The target was a Rieske domain-containing protein from an unclassified Candidatus Heimdallarchaeota archaeon, possibly one domain of a longer chain. The site comprised several strands and neighbouring loops, mixing hydrophobic and polar residues. All structures and binding effects described here were computational predictions, not measurements.

Target sequence: MGFIPVIHMTELVKVGNISDFKENELTSFNVEGIELMGTIIDGQYHVTSRICSHKYFDLTKGHYADGFVTCTLHTSIFNIESGDALNPPATENIEIYQTVIENDFVYINIA

Starting nanobody: EVQLVESGGGLVQAGGSLRLSCVASGITIGTAPMAWYRQPPGNERDWVATIIEDFITYADSVKGRFTVSRDNAKNTLYLQMNSLEPEDTATYYCWDLKRKIWGQGTLVTVSS

Here is the predicted structure of the unmutated complex.
Amino acid sequence: MGFIPVIHMTELVKVGNISDFKENELTSFNVEGIELMGTIIDGQYHVTSRICSHKYFDLTKGHYADGFVTCTLHTSIFNIESGDALNPPATENIEIYQTVIENDFVYINIA
Amino acid sequence: EVQLVESGGGLVQAGGSLRLSCVASGITIGTAPMAWYRQPPGNERDWVATIIEDFITYADSVKGRFTVSRDNAKNTLYLQMNSLEPEDTATYYCWDLKRKIWGQGTLVTVSS
Repeated sequence: MGFIPVIHMTELVKVGNISDFKENELTSFNVEGIELMGTIIDGQYHVTSRICSHKYFDLTKGHYADGFVTCTLHTSIFNIESGDALNPPATENIEIYQTVIENDFVYINIA
Repeated sequence: EVQLVESGGGLVQAGGSLRLSCVASGITIGTAPMAWYRQPPGNERDWVATIIEDFITYADSVKGRFTVSRDNAKNTLYLQMNSLEPEDTATYYCWDLKRKIWGQGTLVTVSS
């Protein structure tokens, strides 16, 4: 007899309207004290932390293209889809959030 | 099958220059995000440079001496290395950031 875990939905937080998200462009959000950014990649909505994991820098002020953002303060590059830090000086990934779309709004699971 | 093949490595005197090539097959490089890494003998791979569309970033240790370019007609990424130092001795790899594919590497040895 198998057990199927219940997905806990009470941790969803509204980020913004789907119209706030753009292809090939990062949009800033501030949600419940969390500094976030979002974009659309291949029709999918992505939300991540917008703060470089090495030192405080708003990644939306960096260079973004093709799913990769460069922290232009110290040249670390992050993959928006995986959160991976690709080169020093950053060694830790940025936080990524699972997104849920409902009623034209993007939500994230912070649990 | 997607492959990246580096060439142009060899032995060079300090202060010299060398141009590395990374030829892609099975994909069109175009504006694809690409990088150069290097692995010094007995050490981990170190990032050298990244190109995303036309935006190029360099490691501090190579900035001003190395230049990345690409030739889409030849489906090739280049690394022009000038003012080479013994510390530049390494196997150099190209890397496709999205596909996570490494080339086989090309050895560069800089003698003092």

Residues were numbered sequentially along each chain, not by an antibody scheme. Initially, the binder's CDR2 lay against target His63, Ala65, Thr70, Thr75 and Ile77, its CDR1 and CDR3 met Asp66 and Phe68, and its framework reached Leu86 and Asn87. Each mutant was built from and compared with the incumbent, the best design up to that point.

## Mutant 1

K98I, in CDR3, was predicted to weaken binding severely. Binder Lys98 had rested against target Asp66 and Phe68, forming a salt bridge with the aspartate. Isoleucine could not supply that charge pairing, and no reliable binding arrangement emerged.

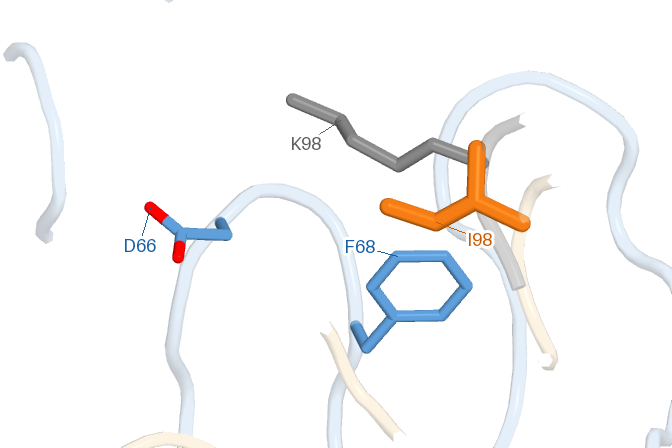
K98I beside target Asp66 and Phe68, with the old side chain gray, the new one orange and target residues blue. Each close-up shows one of several predicted models, with close polar atoms joined by dashes; the description keeps to bonds found in a majority of the models.

## Mutant 2

The CDR2 edit Y58H left predicted affinity essentially unchanged. Binder Tyr58 had made no consistent contact, and histidine only grazed target Thr75. The incumbent was retained.

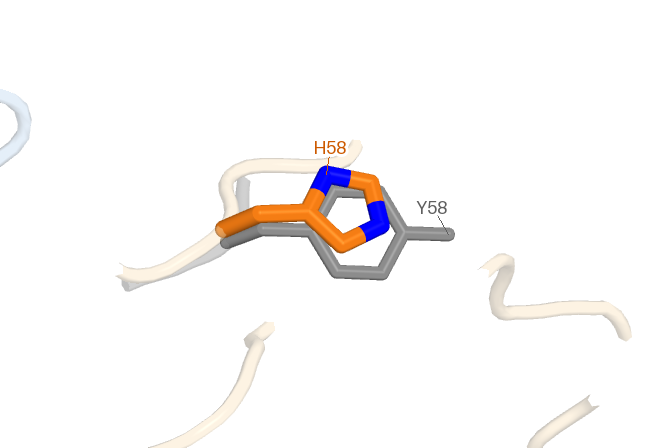
Y58H, with no target residue close enough to draw.

## Mutant 3

Y58T, at the same position, made little difference to the prediction and was not kept. Like tyrosine, threonine had no lasting contact with the target, suggesting that this side chain lay outside the working interface.

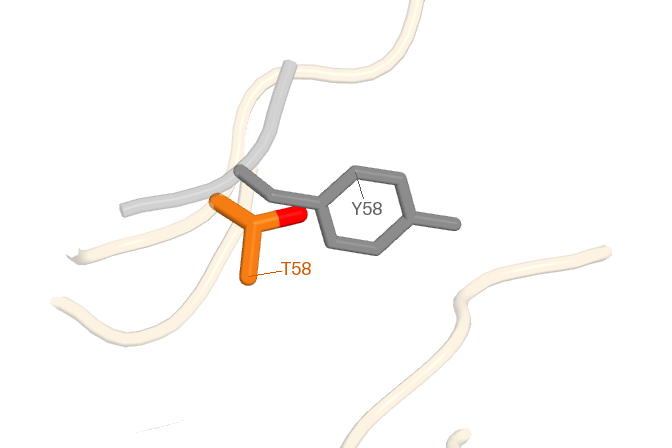
Y58T, with no target residue near enough to show.

## Mutant 4

With T57V in CDR2, the modelled interface improved, giving a new incumbent. Both side chains sat against target Thr75. Valine has nearly threonine's shape but carries a methyl in place of the hydroxyl, so this spot probably preferred a nonpolar surface.

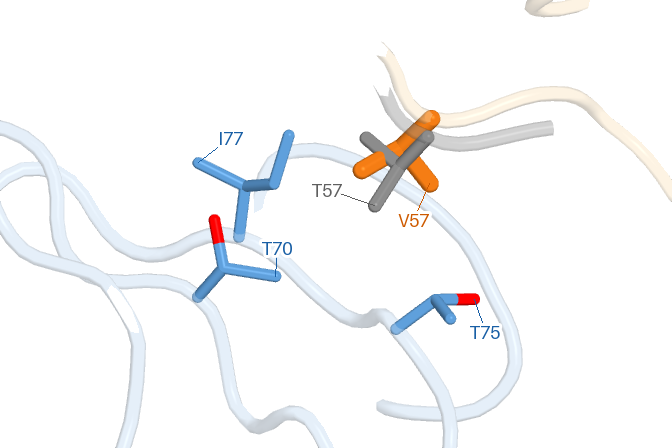
T57V with target Thr70, Thr75 and Ile77.

## Mutant 5

Predicted affinity decreased sharply with K98F in CDR3. The lysine's contacts with target Asp66 and Phe68 gave way to an uncertain placement of the binder. An aromatic ring might have suited Phe68, but like isoleucine it offered the acidic Asp66 no charged partner.

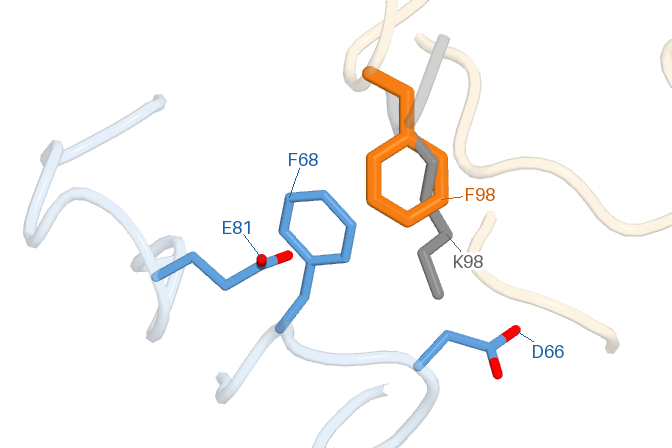
K98F with target Asp66, Phe68 and Glu81.

## Mutant 6

The CDR2 mutant I52W came out behind in the prediction. Binder Ile52 had touched target Ala65 and Ile77; tryptophan also reached His63, Tyr64, Phe68, Val69 and Thr70. Other binder residues gained contacts, including a hydrogen bond from Glu53 to target His63, but binder Pro33, Thr50 and Glu53 lost target Asp66, Ile77 and Ala65, respectively. The bulky ring may have displaced its neighbours from a better fit.

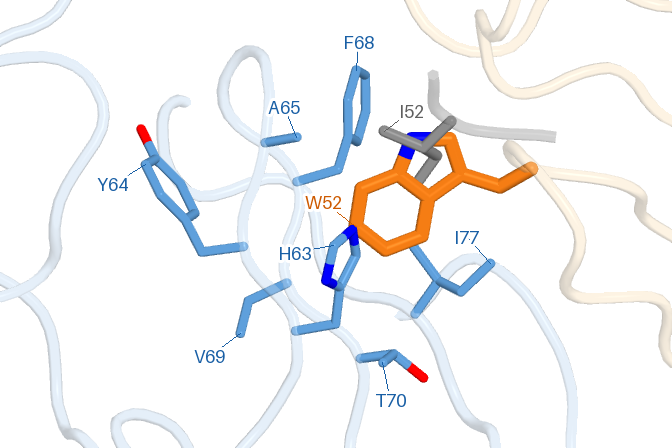
I52W among target His63, Tyr64, Ala65, Phe68, Val69, Thr70 and Ile77.

## Mutant 7

Together, the CDR2 edits T50D and I52L were predicted to diminish binding greatly. Both original residues had leaned on target Ile77, with Ile52 also meeting Ala65, whereas the mutant had no dependable pose. Placing a carboxylate against hydrophobic Ile77 was a plausible cause, although leucine's different branching could also have mattered.

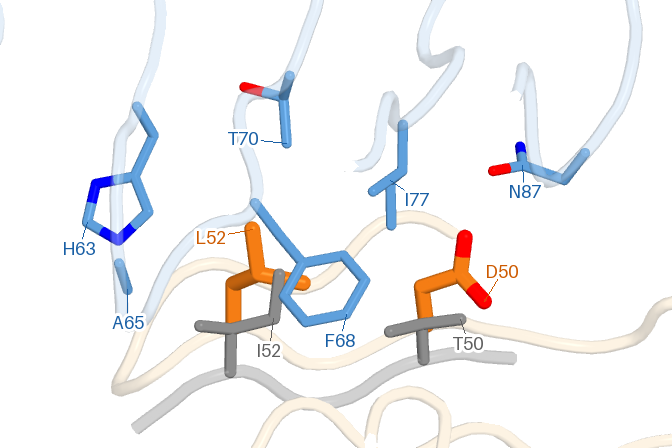
T50D and I52L with target His63, Ala65, Phe68, Thr70, Ile77 and Asn87.

## Mutant 8

T50F and F55L, both in CDR2, were jointly predicted to strengthen binding and were carried forward. Binder Phe50 extended beyond threonine's contact with target Ile77 to Leu86 and Asn87, while Leu55 kept phenylalanine's contacts with His63 and Thr70. Binder Trp47 gained target Pro88, Ile52 shifted from Ala65 to His63, and Glu53 hydrogen-bonded to His63. Binder Lys98 lost its salt bridge to Asp66, so that pairing was apparently not indispensable. Broader hydrophobic coverage could explain the gain, but neither edit was tested alone.

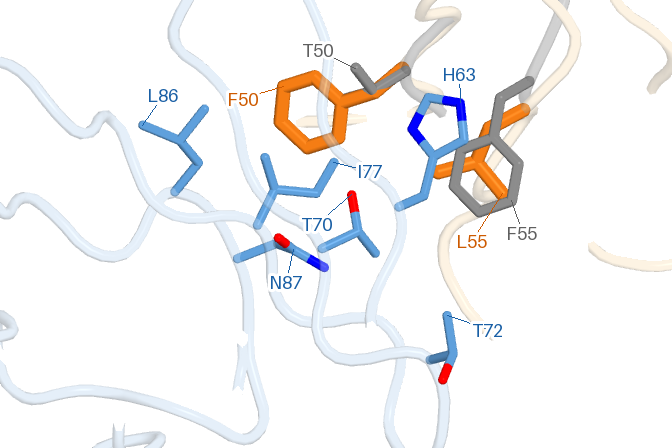
T50F and F55L with target His63, Thr70, Thr72, Ile77, Leu86 and Asn87.

## Mutant 9

The modelled interface deteriorated markedly with V57S in CDR2. Binder Val57 had by then settled against target Thr75 and Ile77, whereas serine merely brushed Thr75 and Asn87. The preference for valine over both threonine and serine suggested a need for branched, nonpolar bulk.

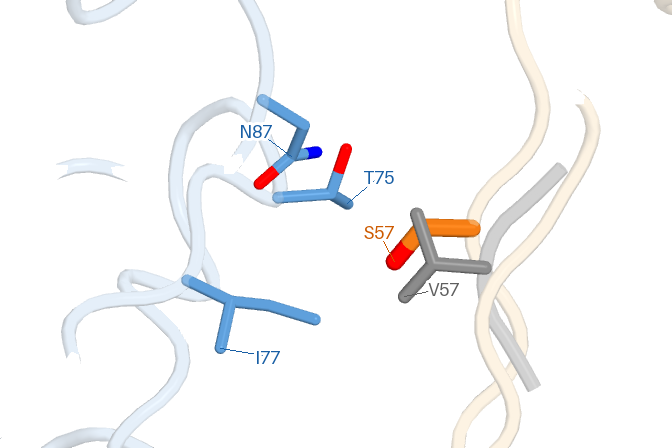
V57S with target Thr75, Ile77 and Asn87.

## Mutant 10

E53W, in CDR2, caused a large decrease in predicted affinity. Binder Glu53 had hydrogen-bonded to target His63 and lain against it and Ala65; tryptophan retained only Ala65. Binder Ile52 also lost His63, and Val57 lost Ile77, suggesting that the ring disturbed the seating of the loop.

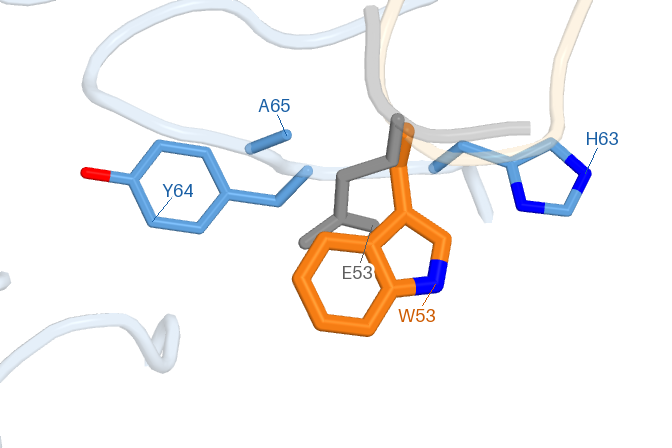
E53W with target His63, Tyr64 and Ala65.

## Mutant 11

The CDR3 edit L97M was predicted to boost binding and joined the incumbent. Leucine and methionine both lay against target Phe68, so the contacts did not explain the gain. The flexible, sulfur-containing chain may have fitted the aromatic ring more closely.

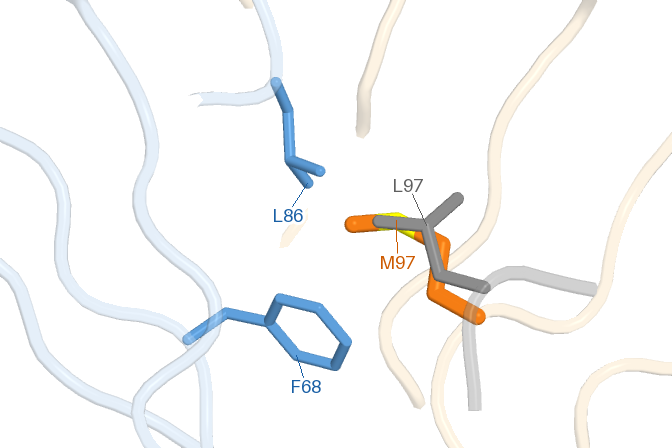
L97M with target Phe68 and Leu86.

## Mutant 12

Combining P33S in CDR1, L55F in CDR2 and K100Y in CDR3 increased predicted affinity, and all were kept. Binder Ser33 turned proline's packing against target Asp66 into a hydrogen bond while still touching Phe68. The restored Phe55 met His63 and Thr70, as leucine had. Where Lys100 had made no stable contact, tyrosine hydrogen-bonded to target Asn79, Ser82 and Asp84, a polar cluster well suited to its hydroxyl.

Elsewhere, binder Tyr37 bonded to the backbone of target Leu86, Ile52 moved from His63 to Ala65 and Phe68, and Glu53 left His63. The new hydrogen bonds probably helped, but no single edit could be credited.

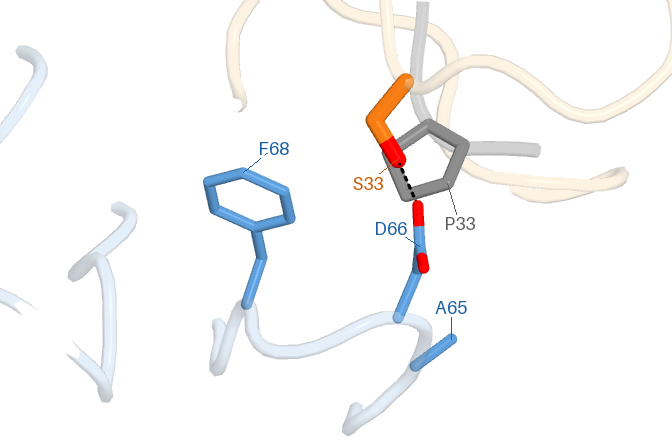
P33S with target Ala65, Asp66 and Phe68.

## Mutant 13

With E53Q in CDR2, the modelled interface was about as good as before, and the incumbent stood. Glutamine touched target Ala65 just as the similarly sized glutamate had, implying that the negative charge mattered little in this background.

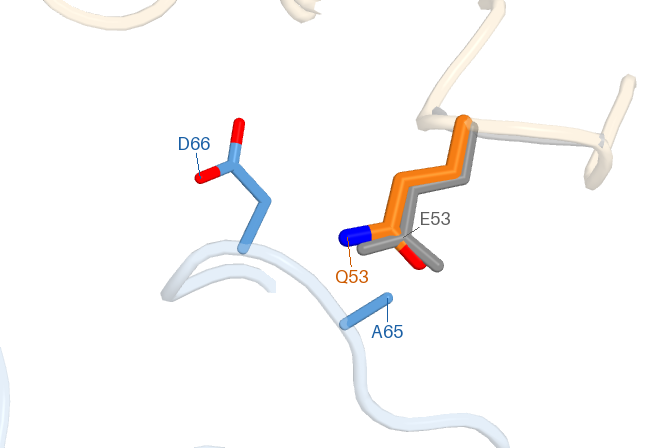
E53Q with target Ala65 and Asp66.

## Mutant 14

S33H, in CDR1, was predicted to weaken binding. Histidine preserved serine's hydrogen bond to target Asp66 and its contact with Phe68, and additionally pressed against Asp66. Binder Ile52 lost target Ala65, however, hinting that the larger side chain crowded the site.

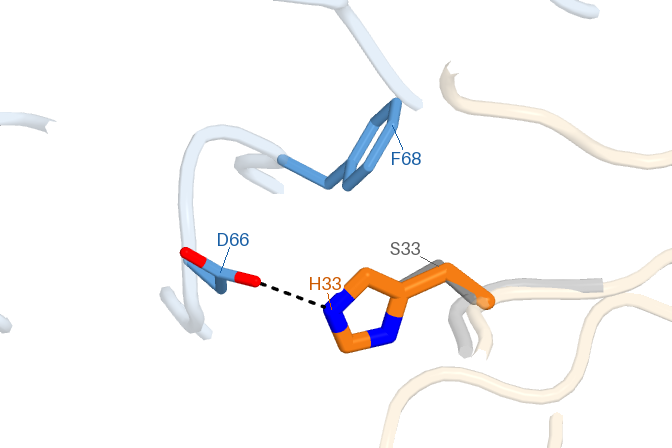
S33H with target Asp66 and Phe68.

## Mutant 15

Predicted affinity held roughly steady with T31H in CDR1, which was not adopted. Threonine and histidine each only skimmed target Asp66, consistent with a peripheral position.

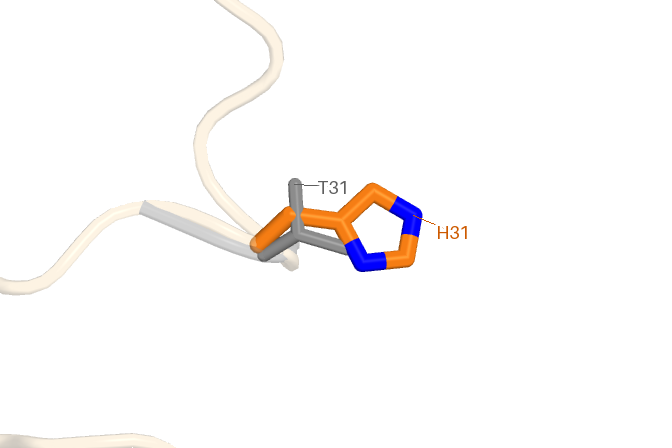
T31H, with no target residue within drawing range.

## Mutant 16

The mutant carrying F50R and F55Y in CDR2 and Y100L in CDR3 came out far behind in the prediction. No trustworthy pose remained. Binder Phe50 had covered target Ile77, Leu86 and Asn87, Phe55 had met His63 and Thr70, and Tyr100 had bonded to Asn79, Ser82 and Asp84. Arginine brought charge to a largely hydrophobic patch, tyrosine added a hydroxyl, and leucine's side chain could not hydrogen-bond; any of these might have contributed.

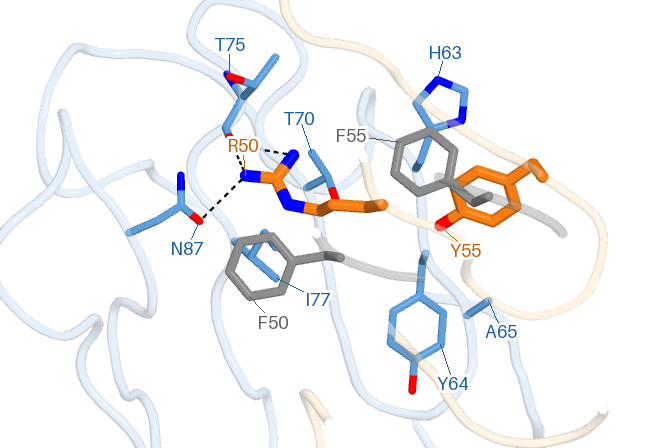
F50R and F55Y with target His63, Tyr64, Ala65, Thr70, Thr75, Ile77 and Asn87.

## Mutant 17

S33R, in CDR1, was predicted to diminish binding substantially. Arginine replaced serine's hydrogen bond to target Asp66 with a salt bridge and lay against Asp66 and Phe68. Binder Lys98, however, lost its packing and backbone hydrogen bond with Asp66 and paired with target Asp42. Binder Glu53 left Ala65 and approached the like-charged Asp66. As with histidine, extra bulk apparently disrupted the surrounding fit.

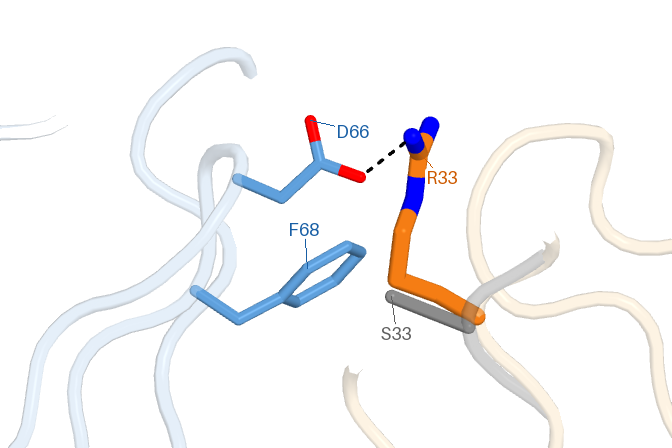
S33R with target Asp66 and Phe68.

## Overall design and target preferences

Mutant 12 was the best design, with a confidently modelled interface and predicted binding far stronger than at the start. It carried P33S, T50F, T57V, L97M and K100Y.

Final nanobody: EVQLVESGGGLVQAGGSLRLSCVASGITIGTASMAWYRQPPGNERDWVAFIIEDFIVYADSVKGRFTVSRDNAKNTLYLQMNSLEPEDTATYYCWDMKRYIWGQGTLVTVSS

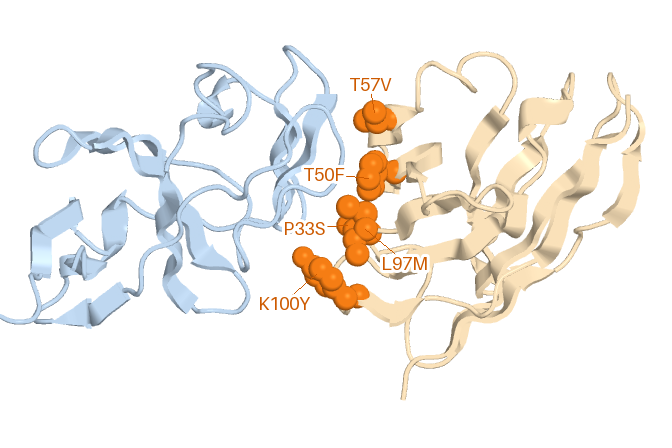
The final complex, with the target pale blue, the binder pale orange and side chains differing from the start shown as orange spheres.

The predictions favored hydrophobic coverage of target Ile77, Leu86 and Phe68, provided by binder Phe50, Ile52 and Met97, with Val57 against target Thr75. Either phenylalanine or leucine at binder position 55 covered target His63 and Thr70. Binder Tyr37, Trp47 and Trp95, none of them varied, engaged the target loop from Leu86 to Pro88.

Around this core, the predictions favored well-placed polar groups. Target Asp66 was best served by a small binder residue at 33, such as serine, and by Lys98, which again formed its salt bridge in the final model. Binder Tyr100 supplied hydrogen bonds to target Asn79, Ser82 and Asp84. Ser33, Phe50 and Tyr100 were introduced only alongside other edits, so their individual value remained an inference.

The edits to avoid, by these predictions, were hydrophobic replacement of binder Lys98, tryptophan at 52 or 53, histidine or arginine at 33, serine at 57 and, less certainly, charge at 50. Positions 31 and 58 were indifferent to the edits tried. Extra contacts, even a salt bridge, did not pay off when a larger side chain appeared to unsettle its neighbours.